# Substitutions in a minibinder against a Halobaculum nucleotidyltransferase domain protein

The target was a nucleotidyltransferase domain-containing protein from Halobaculum.

Target sequence: MGLSATQETVLDELVGRVPDGVTWCVFGSAAAALHGHDVEPSDIDVFTTEAGAERIRSVFPDAFVGTKELGVSQIDEYRMRGEEVEVVYSVSAKGNQEPLVDLADSEIGSSDGRGVPVLPVRPLVAAYRAMGKHDTAAELAEWFGIESD

Starting minibinder sequence: SKEEEELLKLFEEDPEAEEVFDENYEELKKQGNEDKIRLFYRMIYKIYKRNPGLSLKAAVALSFAFVMKN

This is the structural model for those sequences.
């Protein structure tokens, strides 16, 4: 597993302190590491809703660094135990929620038995293929029996 | 591209997904980042086509999260 001990502790704090009603998941390289890929993530990426991001800010006010605004997309930056955590969500002028709940049909939840919500392998492989990160995509695809592109 | 053409047809049939796409596309366009725009289209296409049961709207939102992190 490629997560550091500190990163694992940060994930444990997220799971333990973010209320169960908040919809979120780990994505990016930390998700790949949680699925067993041999990668050392530089940070922890979280995908959530606007309401979820607000709740996470309320739970970790001292760790919160700031928000990077990219139009309707936001990245809340946190430093937790020296690790960078980035919480990605979208806002809308109409206040619409992101459709994160559709990932429930993709079985959002812990895939490694530690109770960490993790982006399922199939969309993660698709994303890495799109980015041209073929070594990562191939390893994950082969391990979980996902068809070639 | 074929991927762009297929996505545009899908958006014609899904106004909610199109709204999310348009908001995100306009941000990338403001940045002037042609590579991220191409990545955005490709990522939506691959995520949506390879994940039965995932809505187009969800594929757009997830794709943008990946694009913004790169």
């Amino acid at each position: 597993m490629g997560l550091s001990a500190t990163q694992e502790t940060v994930l444990d704090e997220l799971v333990g302190r973010v209320p169960d009603g908040v919809t979120w998941c780990v994505f990016g390289s930390a998700a790949a590491a949680l699925h067993g890929h041999d990668v050392e993530p530089s940070d922890i990426d979280v995908f959530t809703t606007e309401a979820g991001a607000e709740r996470i800010r309320s739970v970790f006010p001292d760790a919160f660094v700031g928000t990077k605004e990219l139009g309707v997309s936001q990245i809340d930056e946190y430093r937790m135990r020296g690790e960078e955590v980035e919480v990605v969500y979208s806002v809308s002028a109409k206040g619409n929620q992101e459709p994160l709940v559709d990932l429930a049909d993709s079985e959002i939840g812990s895939s490694d038995g530690r109770g960490v919500p993790v982006l399922p392998v199939r969309p993660l492989v698709a994303a890495y293929r799109a980015m041209g990160k073929h070594d990562t995509a191939a390893e994950l695809a082969e391990w979980f029996g996902i068809e070639s592109d | 591209s074929k991927e762009e053409e297929e996505l545009l047809k899908l958006f014609e049939e899904d106004p909610e997904a199109e709204e999310v796409f348009d908001e995100n596309y306009e941000e990338l366009k403001k940045q002037g980042n042609e590579d991220k725009i191409r990545l955005f289209y490709r990522m939506i296409y691959k995520i949506y086509k390879r994940n039965p049961g995932l809505s187009l709207k969800a594929a757009v939102a997830l794709s943008f999260a990946f694009v913004m992190k790169n």

Binding was never measured; every structure and outcome here came from a predictive model.

## Helix 4 and the target's strands

The first trial introduced K57Y and A65Y into the starting design, the initial parent, and computed binding went down sharply. Binder A65 had nestled against target F27, F47 and V88, whereas K57 only grazed target P99. The variant could not be placed reliably. A tyrosine may have been too large for the space around position 65, though the two substitutions were not tested separately.

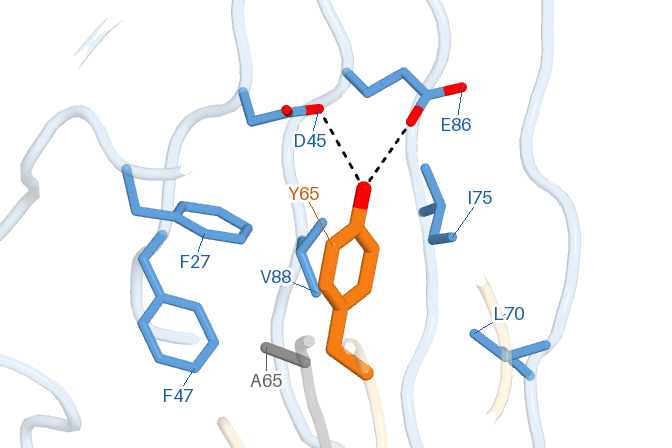
A65Y beside target F27, F47 and V88, with the old side chain gray, the new one orange and target residues blue. In every panel, a dashed line is a polar contact in that particular model; the text goes by what most predictions agree on, which may be fewer bonds.

Trial 2 paired L62E with K69N, for a large predicted loss. Binder L62 had rested against target F47 and L119. Binder K69 had lain along target F27 and V88 and formed salt bridges with D43, D45 and E86. No dependable complex emerged, plausibly because one substitution put charge on a hydrophobic surface and the other withdrew it from an acidic cluster.

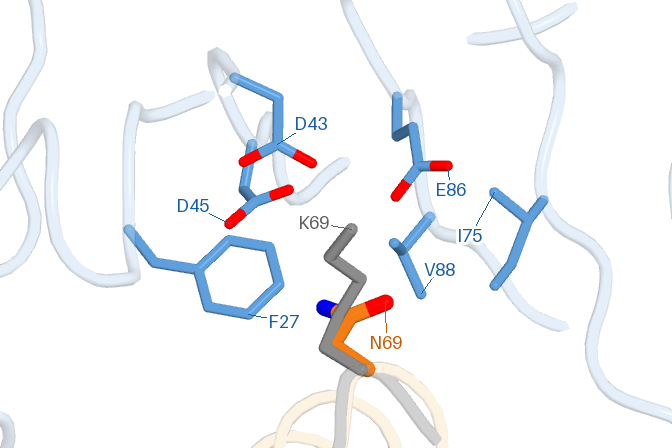
K69N, overlaid on the parent's pose, near target D43, D45 and E86.

With F66R and K69E, trial 3 ranked far lower. The ring of binder F66 had occupied a hydrophobic patch made of target F27, L119, L124, A127 and M131. The variant's position was uncertain, but arginine would be costly to bury there, and a glutamate at binder position 69 would be expected to repel the target's acids.

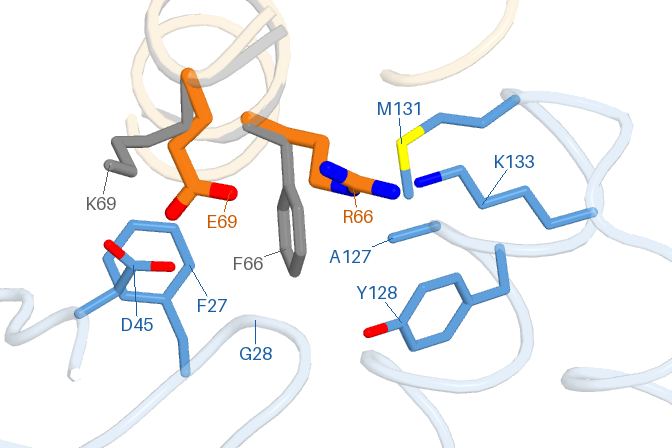
F66R and K69E, overlaid on the parent's pose, with target F27, D45, A127 and M131.

In trial 4, E23K and K69F were predicted to weaken binding greatly. Binder K23 touched target V72 just as the glutamate had. F69 found hydrophobic partners in target L70, I75 and V88 but gave up the lysine's salt bridges, and binder I47 lost target A126. The new nonpolar contacts apparently could not replace the charge pairing.

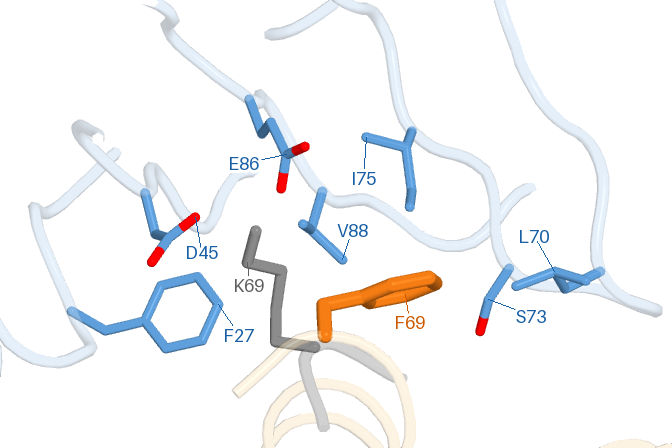
K69F among target D45, L70, I75, E86 and V88.

## Helices 2 and 3 alongside helix 4

Trial 5, E19L with L39F, produced a large predicted loss. Binder L19 still touched target K94, without the glutamate's salt bridge. Binder L39 had met target A130 and M131, but F39 kept only M131. Although binder F64 gained target L70, binder K46, I47 and F66 lost target R129, A126 and M131, respectively, suggesting that the bulkier ring had disturbed the fit of helix 3.

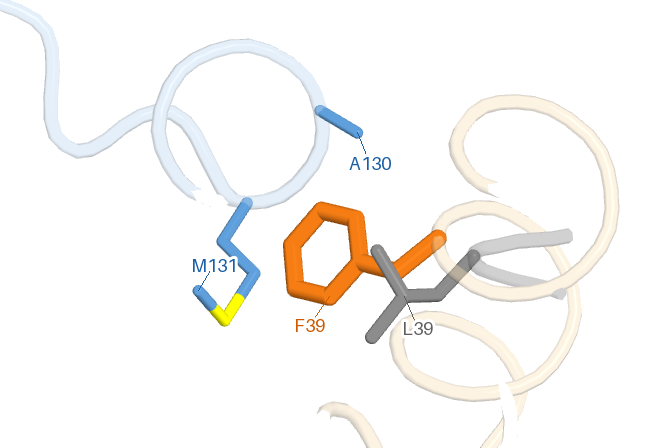
L39F next to target A130 and M131.

Computed binding also fell steeply with R42L and K69Y in trial 6. Binder R42, on helix 3, had leaned against target A130. The model found no convincing arrangement for the variant. Tyrosine could not supply the positive charge of binder K69, which seemed the likelier cause, although R42L may have contributed.

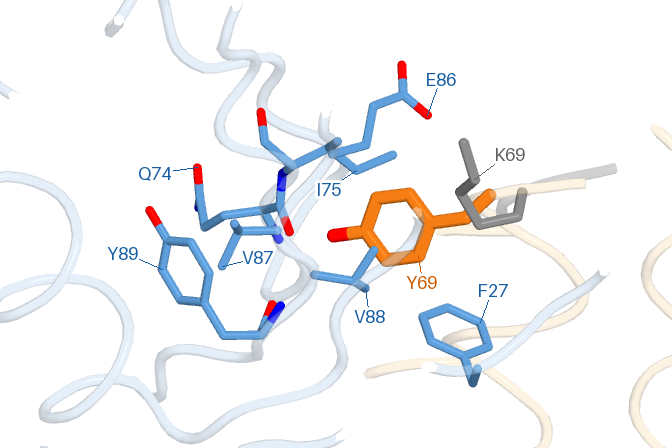
K69Y, overlaid on the parent's pose, near target F27, I75, E86 and V88.

## The hydrophobic face of helix 4

Trial 7 combined L54A and F66S and ranked much lower. Binder L54, in the loop before helix 4, had only skimmed target S106, while F66 had been surrounded by nonpolar target residues. The binding mode became uncertain. A small, polar serine would probably have left the patch between target F27 and M131 unfilled.

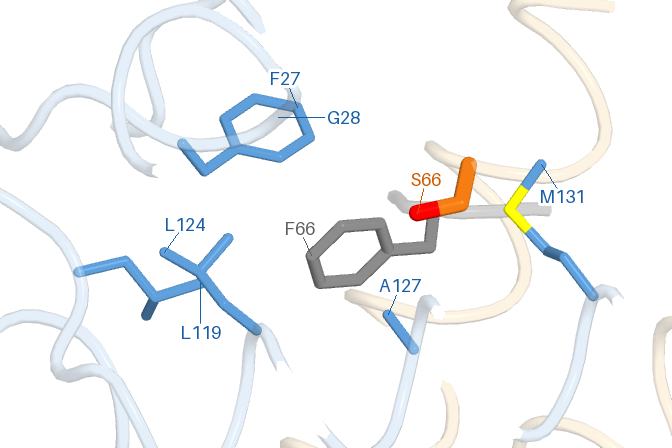
F66S with target F27, L119, L124, A127 and M131.

F64G and F66L, in trial 8, were predicted to weaken binding severely. Binder F64 had touched target S73, and no trustworthy placement was found for the variant. Leucine kept position 66 hydrophobic but lacked the broad ring, while glycine removed a side chain and tends to destabilize helices. Either could have been responsible.

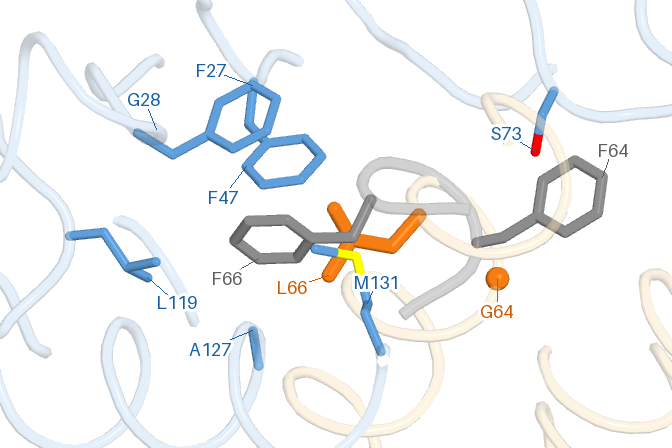
F66L and F64G with target F27, S73, L119 and M131.

Trial 9 made the substitutions L62M and M68I, and computed binding went down. Binder M62 retained target F47 and L119 and reached further, to L103 and P123. Binder I68 kept target L70 and exchanged S73 for I75. These contacts looked reasonable and did not explain the decline.

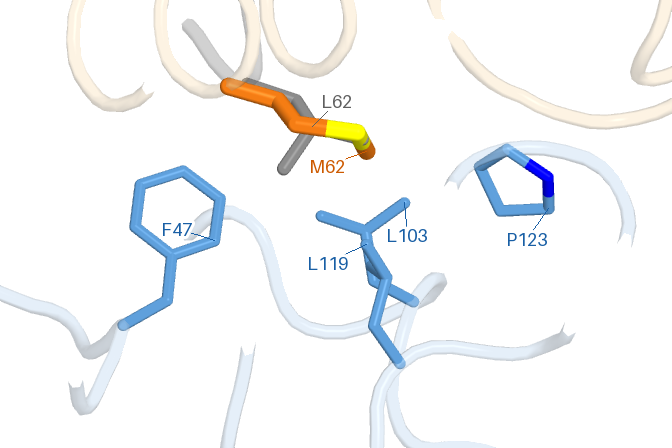
L62M among target F47, L103, L119 and P123.

When L62M was paired with R42E in trial 10, the predicted loss was large. This time no reliable complex was available to inspect. Methionine at binder position 62 had been accommodated in trial 9, so suspicion fell on the charge reversal at binder position 42, beside target A130 and near the end of that target helix. Neither substitution was tested alone.

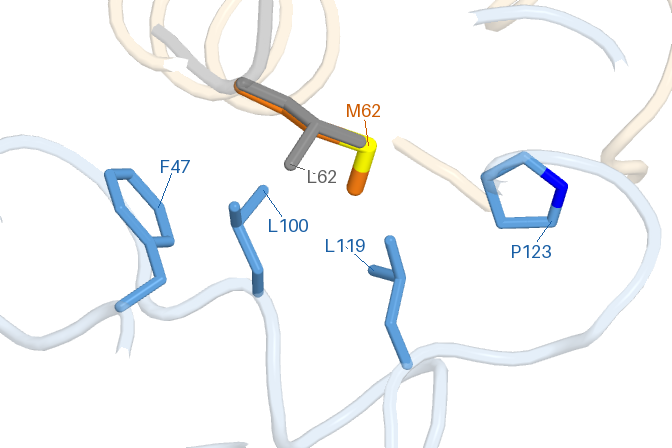
L62M near target F47, L100, L119 and P123.

Trial 11, L39I with L62V, ranked far below the parent. The binder's leucines had covered target A130 and M131 from position 39, and F47 and L119 from position 62; the variant's orientation was unresolved. Both replacements were hydrophobic, but they branch close to the backbone, which may have spoiled their fit and suited the helices less well.

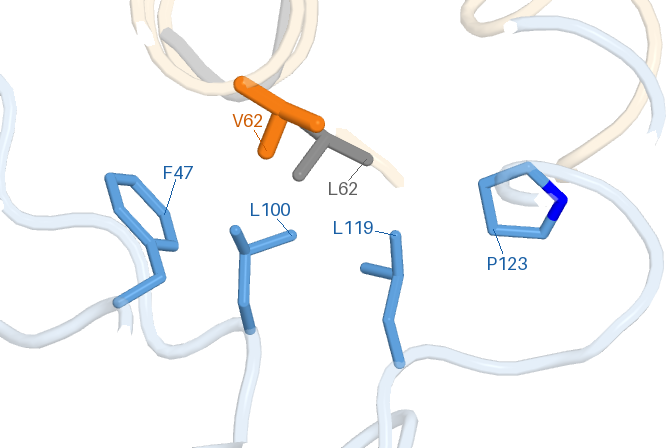
L62V near target F47, L100, L119 and P123.

For F66I and N70Q in trial 12, computed binding dropped a long way. Binder I66 held on to target F27 and M131 but no longer reached L119, L124 or A127. Binder Q70 settled against target M131, which the asparagine had only brushed. Binder R50 moved closer against target D149, and I47 lost target A126. As with the other replacements of F66, the likely problem was poorer filling of the hydrophobic patch.

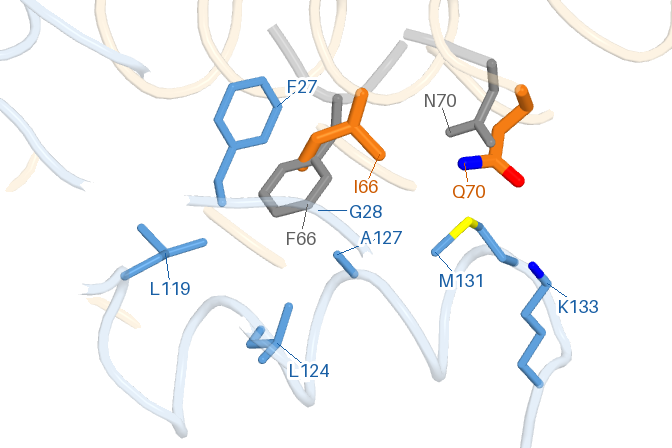
F66I and N70Q with target F27, L119, L124, A127, M131 and K133.

Trial 13 brought in K57E and L62E, giving a large predicted loss. Binder K57 had made little contact, whereas L62 had covered target F47 and L119. As in trial 2, which shared L62E, the model could not settle on a complex. The cost of burying a carboxylate against those nonpolar residues offered a common explanation.

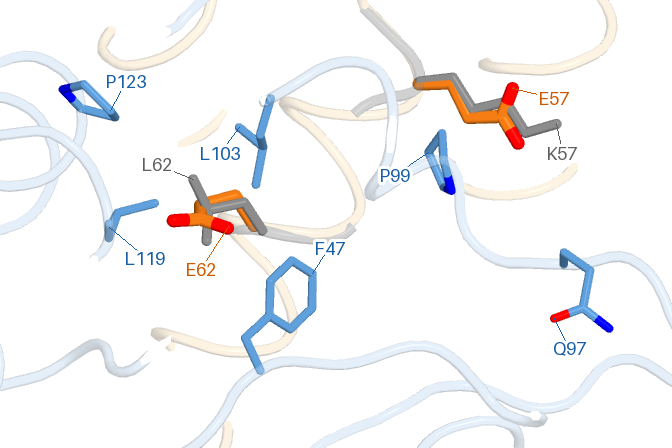
L62E and K57E, overlaid on the parent's pose, with target F47, P99, L103 and L119.

## Around the target's V72 and K94 loops

With N24H and N51D, trial 14 ranked lower. Binder N24 had been only marginally in contact; the histidine lay against target V72 and hydrogen-bonded to S90, and binder E23 gained a hydrogen bond to target S92. However, binder D51 kept target P123 while losing R122, and binder I47 lost target A126. Loosening at the end of helix 3 may have outweighed the additions on helix 2.

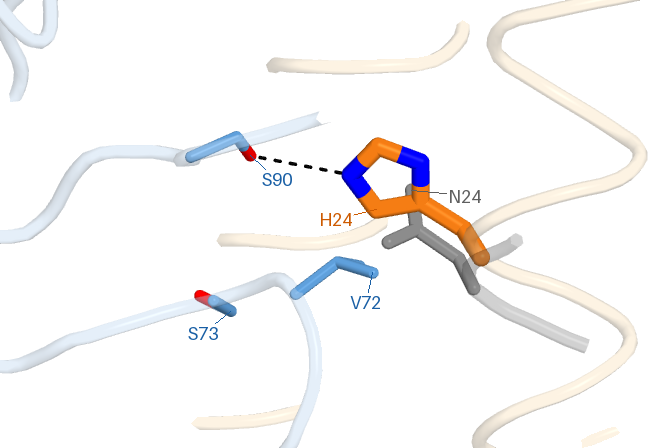
N24H beside target V72, S73 and S90.

Trial 15 joined A61F to M68I and was predicted to strengthen binding. Binder A61 had scarcely reached target F47, but the phenylalanine spread across F47, Y89, S90 and P99. Binder I68 again met target L70 and I75. Elsewhere, binder V20 gained target K94, E23 hydrogen-bonded to target S92, and K57 to the backbone of target K94.

The ring probably filled space that alanine had left empty. Since M68I had also appeared in the lower-ranked trial 9, A61F was the more likely contributor, though it was not isolated. Both substitutions were carried into the new parent.

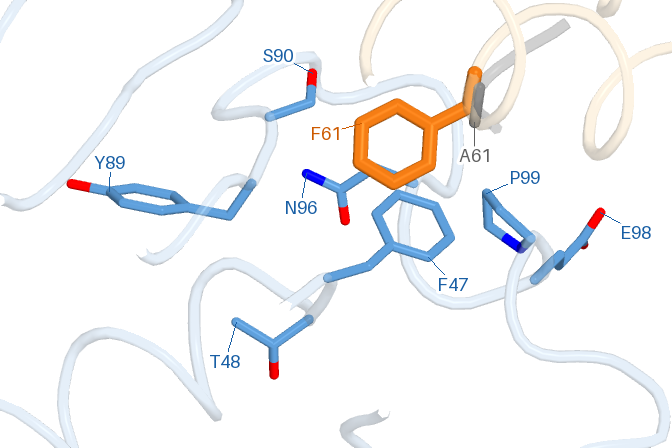
A61F among target F47, Y89, S90 and P99.

In trial 16, R50A and A58T gave a predicted gain. Binder A58 had touched target P99, and the threonine instead offered its hydroxyl to target D102 in a hydrogen bond. Binder A50 gave up the arginine's salt bridge with target D149 and lay only loosely near R122 and A126. The new hydrogen bond may have helped anchor the start of helix 4, and that salt bridge appeared dispensable. Both substitutions joined the parent.

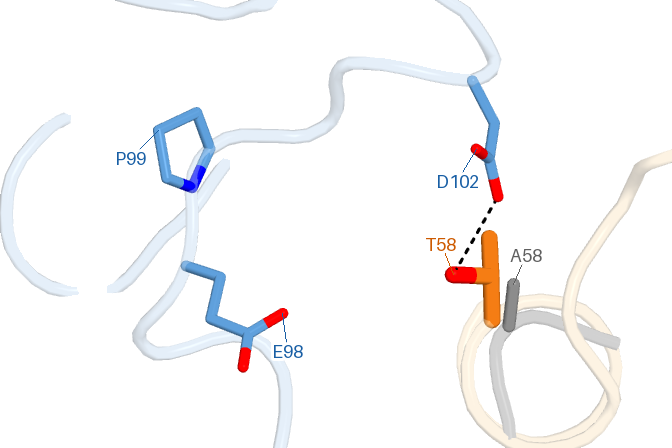
A58T with target E98, P99 and D102.

Computed binding went down with E23I and N70R in trial 17. Binder I23 touched target G71 and V72 but could not keep the glutamate's hydrogen bond to S92, while R70 lay against target M131. Binder N24 switched its hydrogen bond from target S73 to the V72 backbone, E27 lost its bond to the target G71 backbone, and E16 left target K94. Binder F64 gained target L70, but this seemingly did not offset the disrupted polar contacts of helix 2.

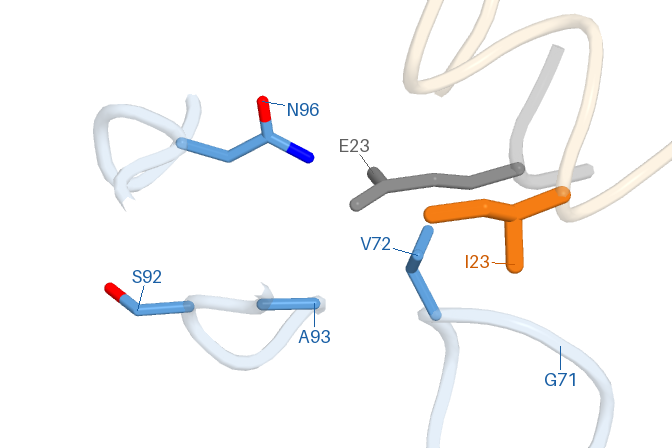
E23I near target G71, V72 and S92.

## Both ends of helix 4

Trial 18, carrying A65W and N70M, ranked far lower. Binder W65 kept target F27 and V88, lost F47, and extended to L70, I75 and S73, with a hydrogen bond to the serine. Binder M70 met target Y128 and M131. Helix 2 rearranged: binder V20 and N24 gained contact with target V72, while E16 and E19 lost target K94 and E23 lost its bond to S92. Together with A65Y, this suggested that a large ring at position 65 displaced the binder, however many neighbors it touched.

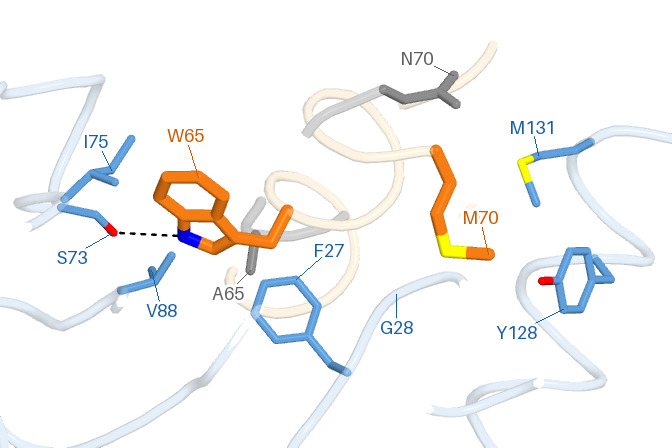
A65W and N70M with target F27, S73, I75, V88, Y128 and M131.

L39Q and K57E, in trial 19, were predicted to weaken binding substantially. In this parent, binder K57 lay against target K94, hydrogen-bonded to its backbone and formed a salt bridge with E98. The glutamate lost all of this and merely grazed target N96, perhaps repelled by E98. Binder Q39 kept target M131 but not A130. Binder N51 also lost target R122, and F61 lost target S92 and G95.

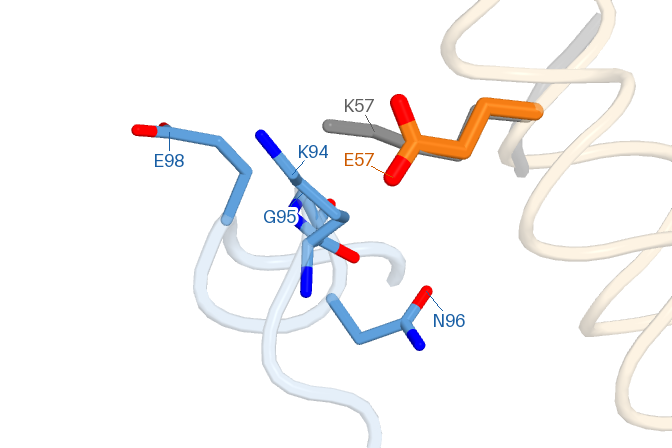
K57E near target K94, G95, N96 and E98.

## What the target favored

The best design was the one from trial 16, carrying R50A, A58T, A61F and M68I. It ranked far higher than the starting design, and its interface was predicted with confidence.

Final sequence: SKEEEELLKLFEEDPEAEEVFDENYEELKKQGNEDKIRLFYRMIYKIYKANPGLSLKTAVFLSFAFVIKN

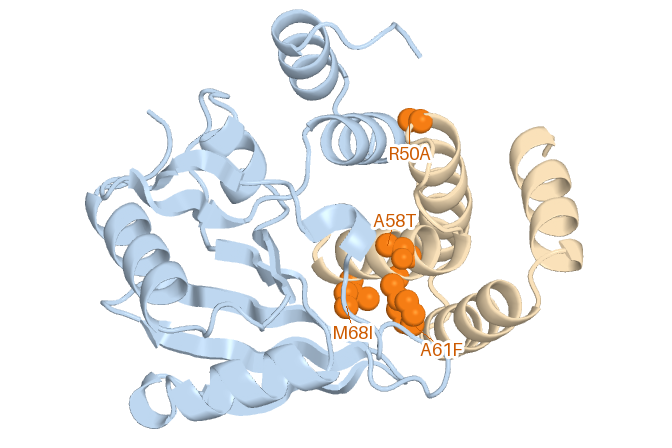
The final complex, with the target pale blue, the binder pale orange and side chains that differ from the start as orange spheres.

The predictions favored a closely fitted hydrophobic face on binder helix 4: an aromatic ring at 61 against target F47 and S90, leucine at 62 against F47 and L119, a small alanine at 65, and phenylalanine at 66 in the patch from F27 to M131. Isoleucine at 68 was accommodated beside target L70 and I75. Because substitutions came in pairs, each individual preference remained an inference.

Around that face, the model favored complementary polar groups: lysine at binder position 69 for target D43, D45 and E86, lysine at 57 for E98 and the K94 backbone, and threonine at 58 for D102. On helix 2, binder E23, N24 and E27 supplied hydrogen bonds to target S92, S73 and the G71 backbone. On helix 3, binder L39, R42 and M43 covered the target surface around A130, while K46 paired with target D149.

The changes to avoid, by these predictions, were removing the positive charge at binder position 69, placing an acid at 57 or 62, enlarging 65 to a bulky ring, and replacing F66, L62 or L39, even with other hydrophobic residues.